Biochemist: The target is cytidine deaminase from Actinomycetes: MPDVDWNMLRGNATQAAAGAYVPYSRFAVGAAALVDDGRVVTGCNVENVSYGLTLCAECAVVCALHSTGGGRLLALACVDGHGSVLMPCGRCRQVLLEHGGSELLIDHPVRPRRLGDLLPDAFGLDDLPRERR

The starting design is an 86-residue minibinder: SLEDDIEDLVRRFVERLKEKDPDINIYELAMYFNYYFYDIAMEEFGSPFIIELFDFKAEDGLRIGIFIIDENGEIVGVYDLEDFLH

Folding the sequences together gives this model.
């Protein structure tokens, strides 16, 4: 397992949460992830008046991953607006799976968790039609 | 039925949130479903259920709904969140 500076990731996630656009819920979320080339990418949630179009902090991290060069996520921390550790939302666990795999480490109040342990029976590439694998 | 069991869990989840915050608004309710329901459902049923938020136009303006989607991609619940606030 990689040595992850969880305090650094939490600090970056907390800083990102301060930029959240949450006029509707006031529920700020920030996220920070370690990339396989040593980058740290961050994101925050951005709400919309059409609330179903709200963008989560975890998705913003994936966008930042690719817009700054691509690669794979090794570790991710999410925090609320007070800096407390927050588990990623359910839909974002599937998004993160595609960009970090089942071994991606997710911050947790007790100890880090493997994403694969948070997503049993997840949809993966083996669920795609075999004719164009 | 699974749909009845899910509805029971949804109602208990909302009841607990409203006990903690009687003034909870629809957006906070949506965020709590988005971030917390997955792990609660995993504990209760042993399998994940994904929340997808959607908005729709009603007589009194925009409303927020949720789809509850099982691990097979089937919709097993559809709720108008406003119904829980009344």
């Amino acid at each position: 397992m990689p040595d992850v500076d969880w305090n650094m990731l939490r600090g970056n996630a907390t800083q990102a949460a301060a930029g959240a656009y949450v006029p509707y819920s006031r529920f700020a979320v920030g996220a920070a992830a370690l990339v396989d080339d040593g980058r740290v990418v961050t994101g925050c949630n951005v709400e919309n008046v059409s609330y179903g179009l709200t963008l989560c902090a975890e998705c913003a991290v994936v966008c930042a991953l690719h817009s700054t060069g691509g690669g794979r996520l090794l570790a991710l921390a999410c925090v609320d607006g007070h800096g407390s550790v927050l588990m990623p939302c359910g839909r974002c666990r599937q998004v993160l799976l595609e960009h970090g795999g089942s071994e991606l480490l997710i911050d947790h109040p007790v100890r880090p968790r493997r994403l694969g342990d948070l997503l049993p029976d997840a949809f993966g590439l083996d669920d795609l039609p075999r004719e164009r694998r | 039925s699974l749909e009845d069991d899910i509805e029971d869990l949804v109602r208990r989840f909302v009841e607990r949130l409203k006990e903690k915050d009687p003034d909870i608004n629809i957006y906070e309710l949506a965020m709590y479903f988005n971030y917390y329901f997955y792990d609660i459902a995993m504990e209760e049923f042993g399998s994940p259920f994904i929340i997808e938020l959607f908005d729709f136009k009603a007589e009194d303006g925009l409303r927020i709904g949720i789809f509850i989607i099982d691990e097979n991609g089937e919709i097993v619940g559809v709720y108008d969140l406003e119904d829980f606030l009344h």

Where do they meet?

Structural biologist: The complexes are models, so every structure and binding outcome here is a prediction, not a measurement. The binder's second helix runs from the target's Y24, S25 and F27 loop, past E58 and the stretch from L86 to R93, to P120. Its strands lie against target S50, Y51 and R91. Each step is compared with the reference, the best design so far.

Biochemist: What does M31W do in the second helix?

Structural biologist: It ranks about the same, so the reference stays. Methionine rests against target F27 and Y51. The larger tryptophan keeps F27 and reaches S25, V29 and L86, but leaves Y51, while binder E28 replaces binder Y36 against F27. These gains and losses may cancel.

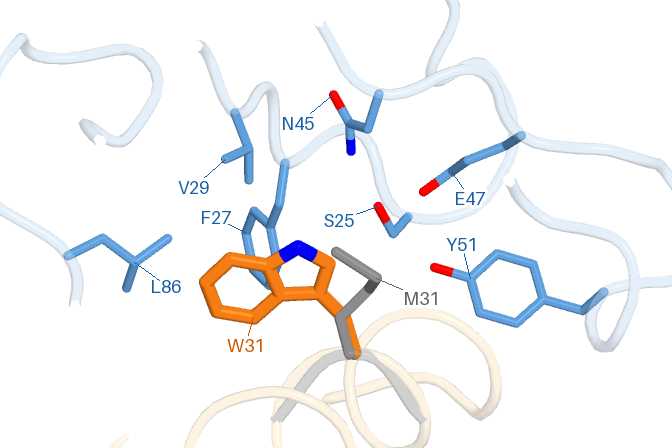
M31W near target F27, V29 and Y51, with the old side chain gray, the new one orange and target residues blue. Only one of the repeated predictions is pictured each time, with dashes for its possible hydrogen bonds; the text counts only contacts that most of the models share.

Biochemist: And Y35R, a turn along that helix?

Structural biologist: Predicted affinity increases, and this becomes the reference. Tyrosine hydrogen-bonds to target E58. Arginine makes a salt bridge there and a hydrogen bond to the M87 backbone, still touching V29 and L86 but leaving P88 and C89. Pairing with the carboxylate probably outweighs the lost ring packing.

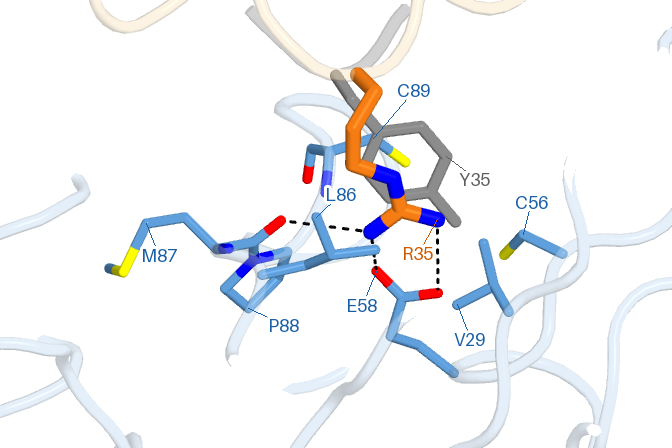
Y35R among target V29, E58, L86 and M87.

Biochemist: What about Y27K+Y36F+E52D, across the helix and first strand?

Structural biologist: That ranks far worse. In the reference, Y27 lies against target Y24, S25 and Y51, Y36 against target F27 and L86, and E52 pairs with target R91. The variant cannot be placed reliably, so I can neither describe its contacts nor blame one mutation.

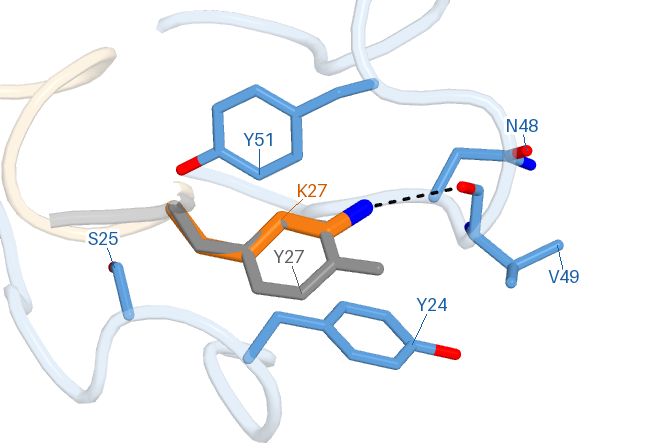
Y27K beside target Y24, S25 and Y51.

Biochemist: How does E52M fare alone?

Structural biologist: Predicted affinity is essentially unchanged, and E52 stays. Methionine trades the salt bridge with target R91 for packing against the same residue, suggesting that this charge pair is dispensable.

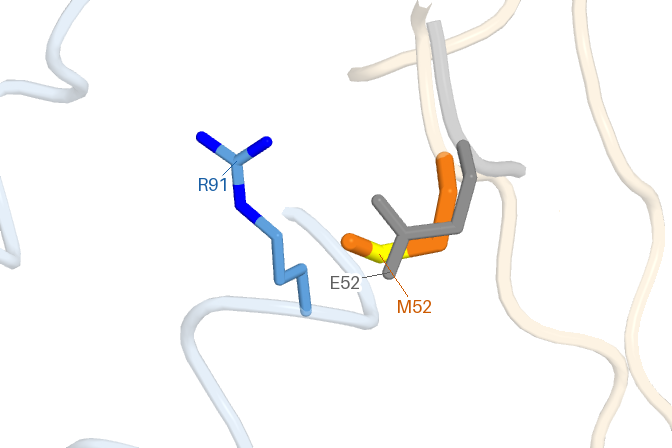
E52M next to target R91.

Biochemist: What happens with A30M in the helix?

Structural biologist: Predicted affinity decreases sharply. Both side chains touch target Y51, but binder D55 loses its hydrogen bond to the Y51 backbone, and M31 and Y36 lose packing on target S25 and L86, respectively. Binder Y27 does gain a bond to the target's V49 backbone. Perhaps there is too little room for methionine, and the interface shifts.

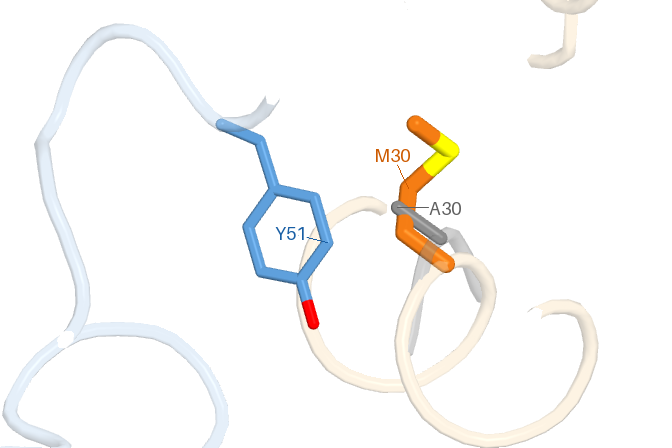
A30M against target Y51.

Biochemist: And exchanging one positive residue for another, R35K?

Structural biologist: It ranks worse. Lysine preserves the salt bridge to target E58, the bond to the M87 backbone and the L86 contact, but no longer meets V29. Charge alone seems insufficient; arginine's broad, flat guanidinium group may fill this space better.

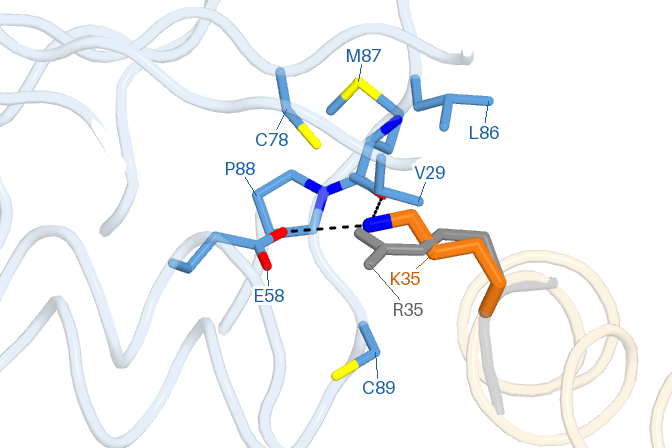
R35K with target V29, E58 and M87.

Biochemist: What does Y27M+R35M give?

Structural biologist: A large decrease in predicted affinity, with no dependable model of the complex. It removes both the ring lying against target Y24, S25 and Y51 and the charge paired with target E58. Either loss could matter.

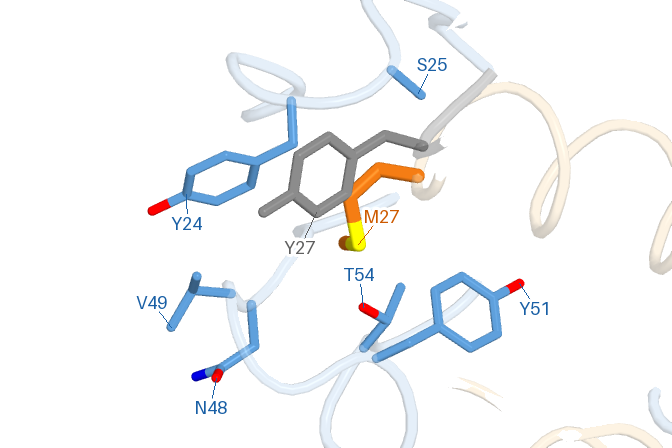
Y27M near target Y24, S25 and Y51.

Biochemist: How about N25M+Y36M, in a loop and the helix?

Structural biologist: The pair ranks worse. Binder N25 only grazes target Y24 and R26, while Y36 rests on target F27 and L86; neither methionine holds a lasting contact. Binder R35 also leaves target V29, although Y27 and M31 gain contacts elsewhere. The cause is unclear from these scattered changes.

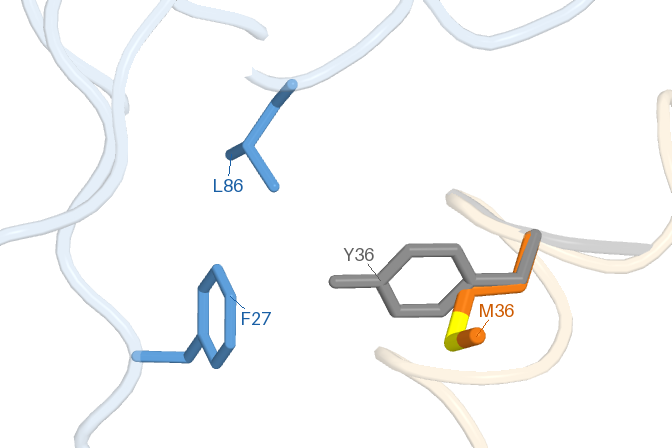
Y36M beside target F27 and L86.

Biochemist: What comes of E28Q+M31W, both in the helix?

Structural biologist: It ranks better, and both mutations join the reference. Where glutamate simply touches target S25, glutamine also reaches F27 and hydrogen-bonds to the S25 backbone; unlike a carboxylate, its amide can donate such bonds. Tryptophan covers target F27 and V29 in place of methionine's S25 and F27. M31W alone is neutral in the starting design, but that has Y35, so the gain could reflect glutamine or the combination.

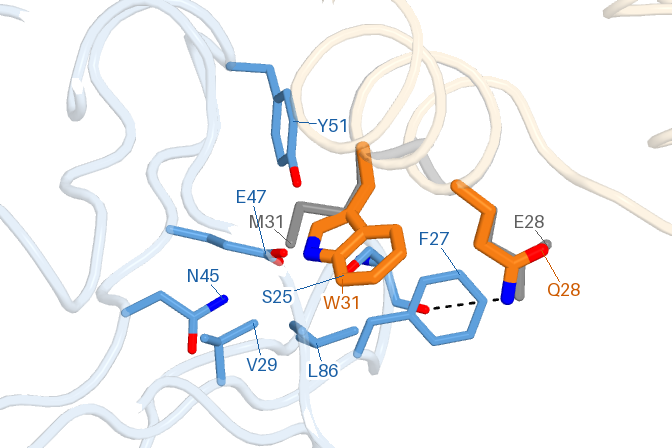
E28Q+M31W near target S25, F27 and V29.

Biochemist: And R35D+Y38F+D39H along the helix?

Structural biologist: Predicted affinity decreases greatly, and the binder's placement becomes uncertain. In the reference, R35 pairs with target E58, Y38 bonds to the target's L118 backbone, and D39 pairs with target R93. The mutations reverse the first charge, remove the tyrosine hydroxyl and take away the acid, so each is a plausible contributor.

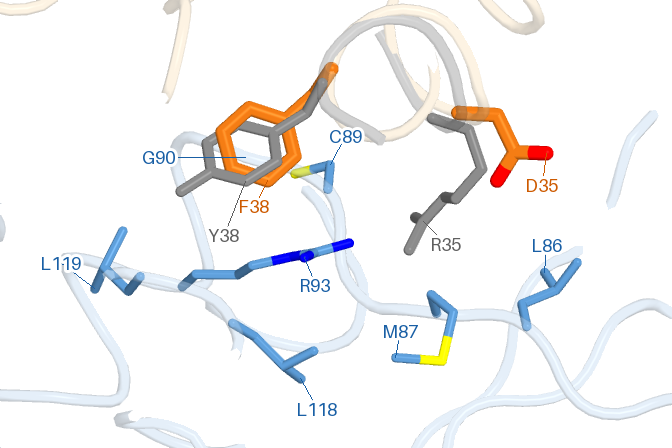
R35D+Y38F overlaid on the earlier design's pose, near target M87, R93 and L118.

Biochemist: Where does R35M+D55H land?

Structural biologist: It ranks far worse, with no trustworthy arrangement to inspect. Methionine cannot reproduce arginine's salt bridge to target E58. On the first strand, histidine replaces an aspartate that hydrogen-bonds to target S50 and the backbones of Y51 and G52. Their separate costs are unknown.

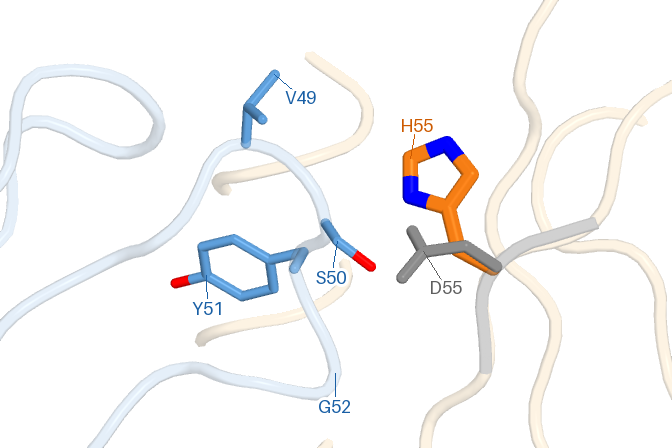
D55H overlaid on the earlier design's pose, beside target S50, Y51 and G52.

Biochemist: What does the charge reversal E74K do in a binder loop?

Structural biologist: The ranking holds about level, and the mutation is not kept. Neither side chain has a stable contact with the target, which probably explains the indifference.

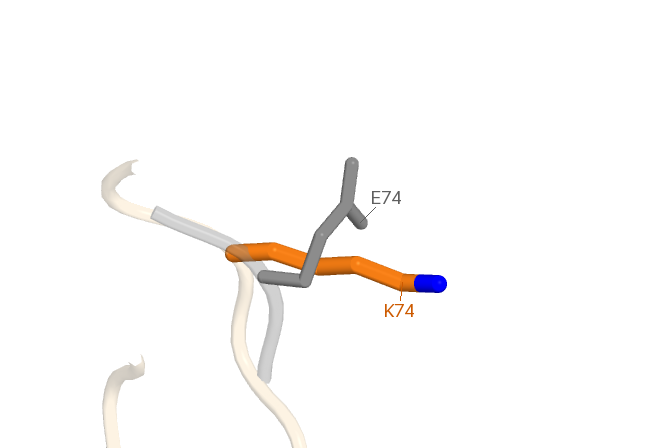
E74K, with no target residue near enough to draw.

Biochemist: What about N34L+L53F+E71K, in helix, strand and loop?

Structural biologist: Predicted affinity increases, and all three carry forward. Asparagine only brushes the target, whereas leucine settles against its C56, C89 and R91. Phenylalanine extends the contact with target Y51 to G52. Lysine makes no lasting contact, but removes a negative charge near target D121. Meanwhile, binder Y27 gains a bond to the target's V49 backbone, and binder D55 loses those to Y51 and G52. Better nonpolar packing and less repulsion could both help, though this step cannot separate them.

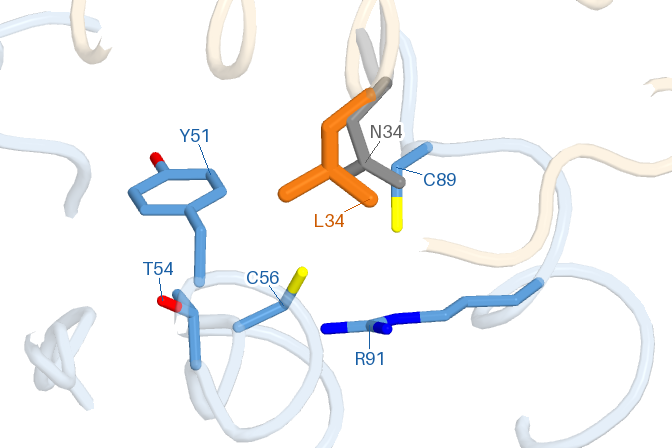
N34L among target C56, C89 and R91.

Biochemist: And Y36E+I50E, in the helix and first strand?

Structural biologist: This ranks better and becomes the reference. By now Y36 only skims target L86, I50 has no persistent contact, and neither glutamate gains one. The contacts do not explain the improvement.

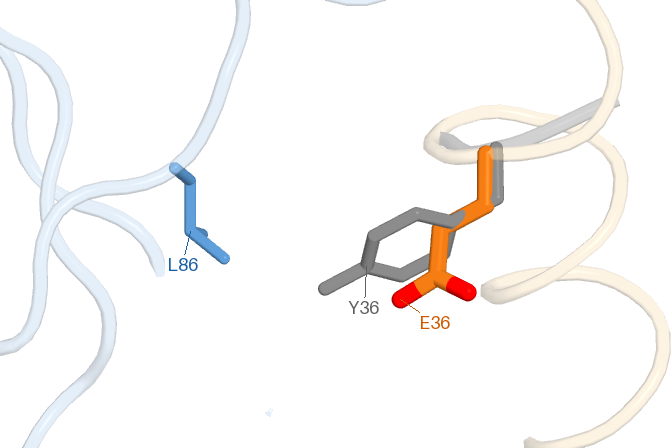
Y36E near target L86.

Biochemist: How does the helix respond to Y38R+D39T?

Structural biologist: There is a steep decrease in predicted affinity. Tyrosine lies against target G90 and R93 and bonds to the L118 backbone; arginine retains only G90. Threonine hardly reaches target R93, aspartate's salt-bridge partner. Adding a positive charge while removing a negative one probably suits this arginine-bearing patch poorly.

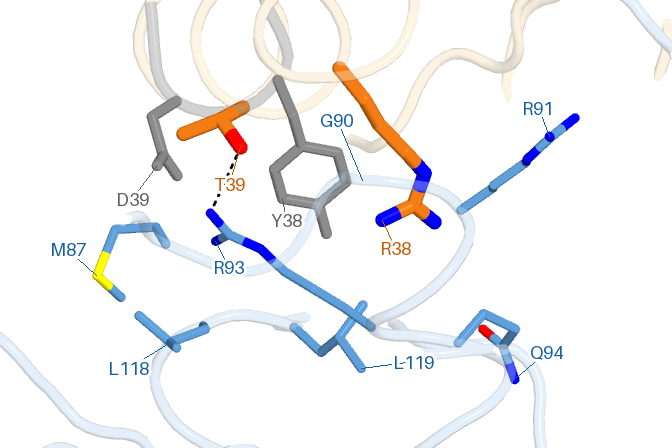
Y38R+D39T beside target G90, R93 and L118.

Biochemist: What is the result of M42L+F53S?

Structural biologist: It ranks much worse. Leucine keeps methionine's contact with target P120, but the small, polar serine scarcely meets Y51 and G52, which phenylalanine covers. Binder Y27, W31 and L34 lose contacts too. I suspect the missing ring, although M42L may contribute.

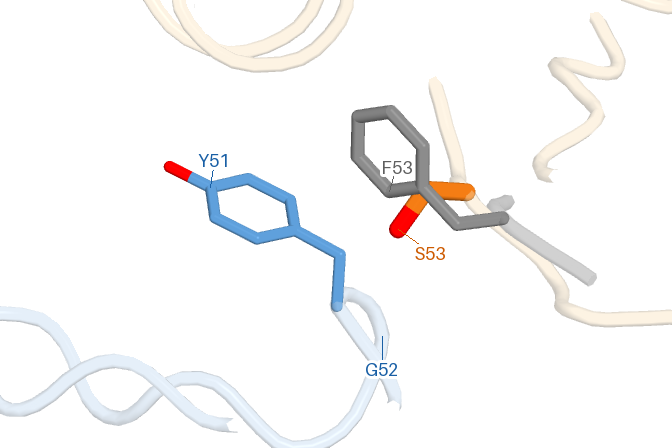
F53S next to target Y51 and G52.

Biochemist: And L34K+Y38M, a helical turn apart?

Structural biologist: Predicted affinity decreases. Lysine still touches target C56 and C89, as leucine does, but brings a positive charge close to R91. Methionine keeps target G90 while giving up tyrosine's R93 packing and L118 hydrogen bond. Repulsion and lost contacts may share the cost.

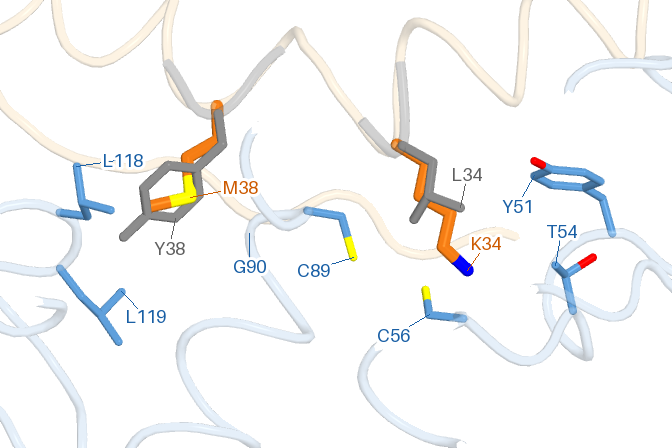
L34K+Y38M with target C56, C89, G90 and L118.

Biochemist: What follows from Q28D+R35N?

Structural biologist: That design ranks far worse. Both side chains are shorter and seem unable to span the gap. Aspartate loses glutamine's backbone bond to target S25 and only grazes S25 and F27. Asparagine merely brushes target C89, without arginine's links to E58, M87 and V29.

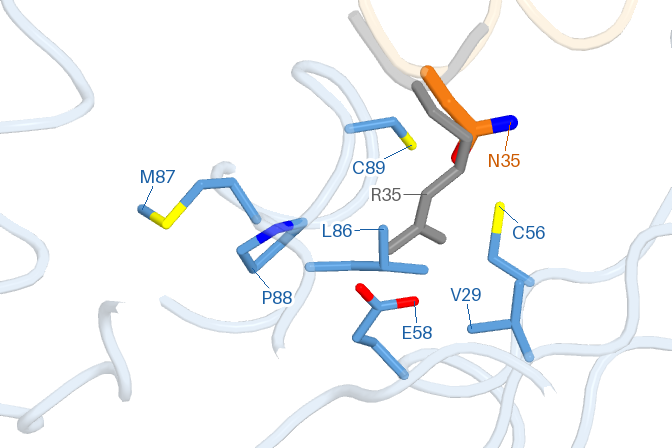
R35N among target E58, M87 and C89.

Biochemist: How about A30Y+W31V+Y38L?

Structural biologist: Predicted affinity decreases markedly, and no reliable binding geometry emerges. Judging from the reference, tyrosine could crowd target Y51 where alanine fits. Valine lacks tryptophan's reach across target S25, F27, V29 and L86 and its bond to the F27 backbone, and leucine has no hydroxyl to offer target L118. Any of these could be responsible.

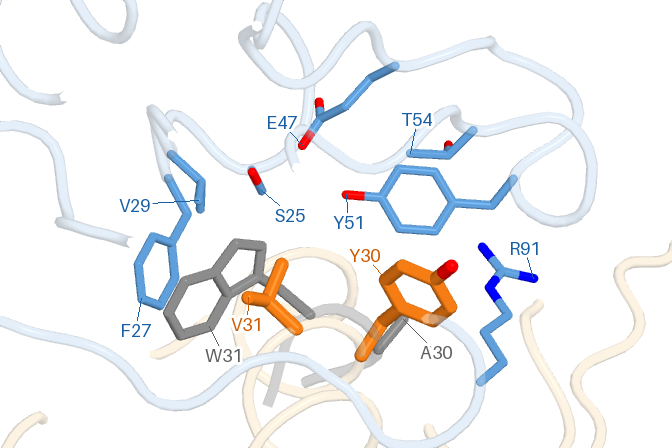
A30Y+W31V near target F27, V29 and Y51.

Biochemist: Which design ranks best overall?

Structural biologist: The one carrying E28Q+M31W+N34L+Y35R+Y36E+I50E+L53F+E71K. It ranks far better than the start, and its interface is confidently predicted. Its sequence is: SLEDDIEDLVRRFVERLKEKDPDINIYQLAWYFLREFYDIAMEEFGSPFEIEFFDFKAEDGLRIGIFIIDKNGEIVGVYDLEDFLH

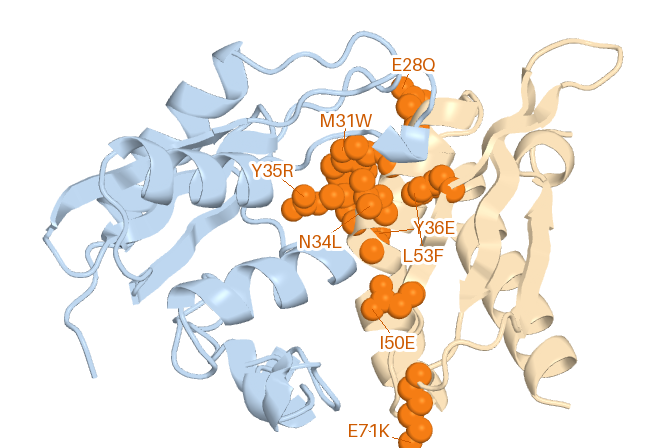
The whole final complex, with the target pale blue, the binder pale orange and side chains that differ from the start as orange spheres.

Biochemist: So what does this target want from a binder?

Structural biologist: The predictions favor a helix that matches the target's charges and hydrogen-bonds to its backbone. The clearest evidence, from single mutations, supports arginine at binder position 35, facing target E58 and M87, and a small alanine at 30, against target Y51.

The rest comes from combined mutations and is less certain. On the binder, it favors Y27, Q28 and W31, whose rings and amide pack around the target's Y24 to V29 stretch and bond to the backbones of V49, S25 and F27. It also favors nonpolar L34 against target C56 and C89, Y38 bonding to target L118, acidic D39 opposite target R93, and aromatic F53 over target Y51 and G52. Binder M42 and D55 complete the modeled interface at target P120 and S50, while 52 and 74 tolerate the single mutations tried.

The predictions argue against bulk at binder position 30, against shortening or neutralizing R35, against stripping the rings from 27, 38 or 53, and against placing positive charges beside target R91 and R93.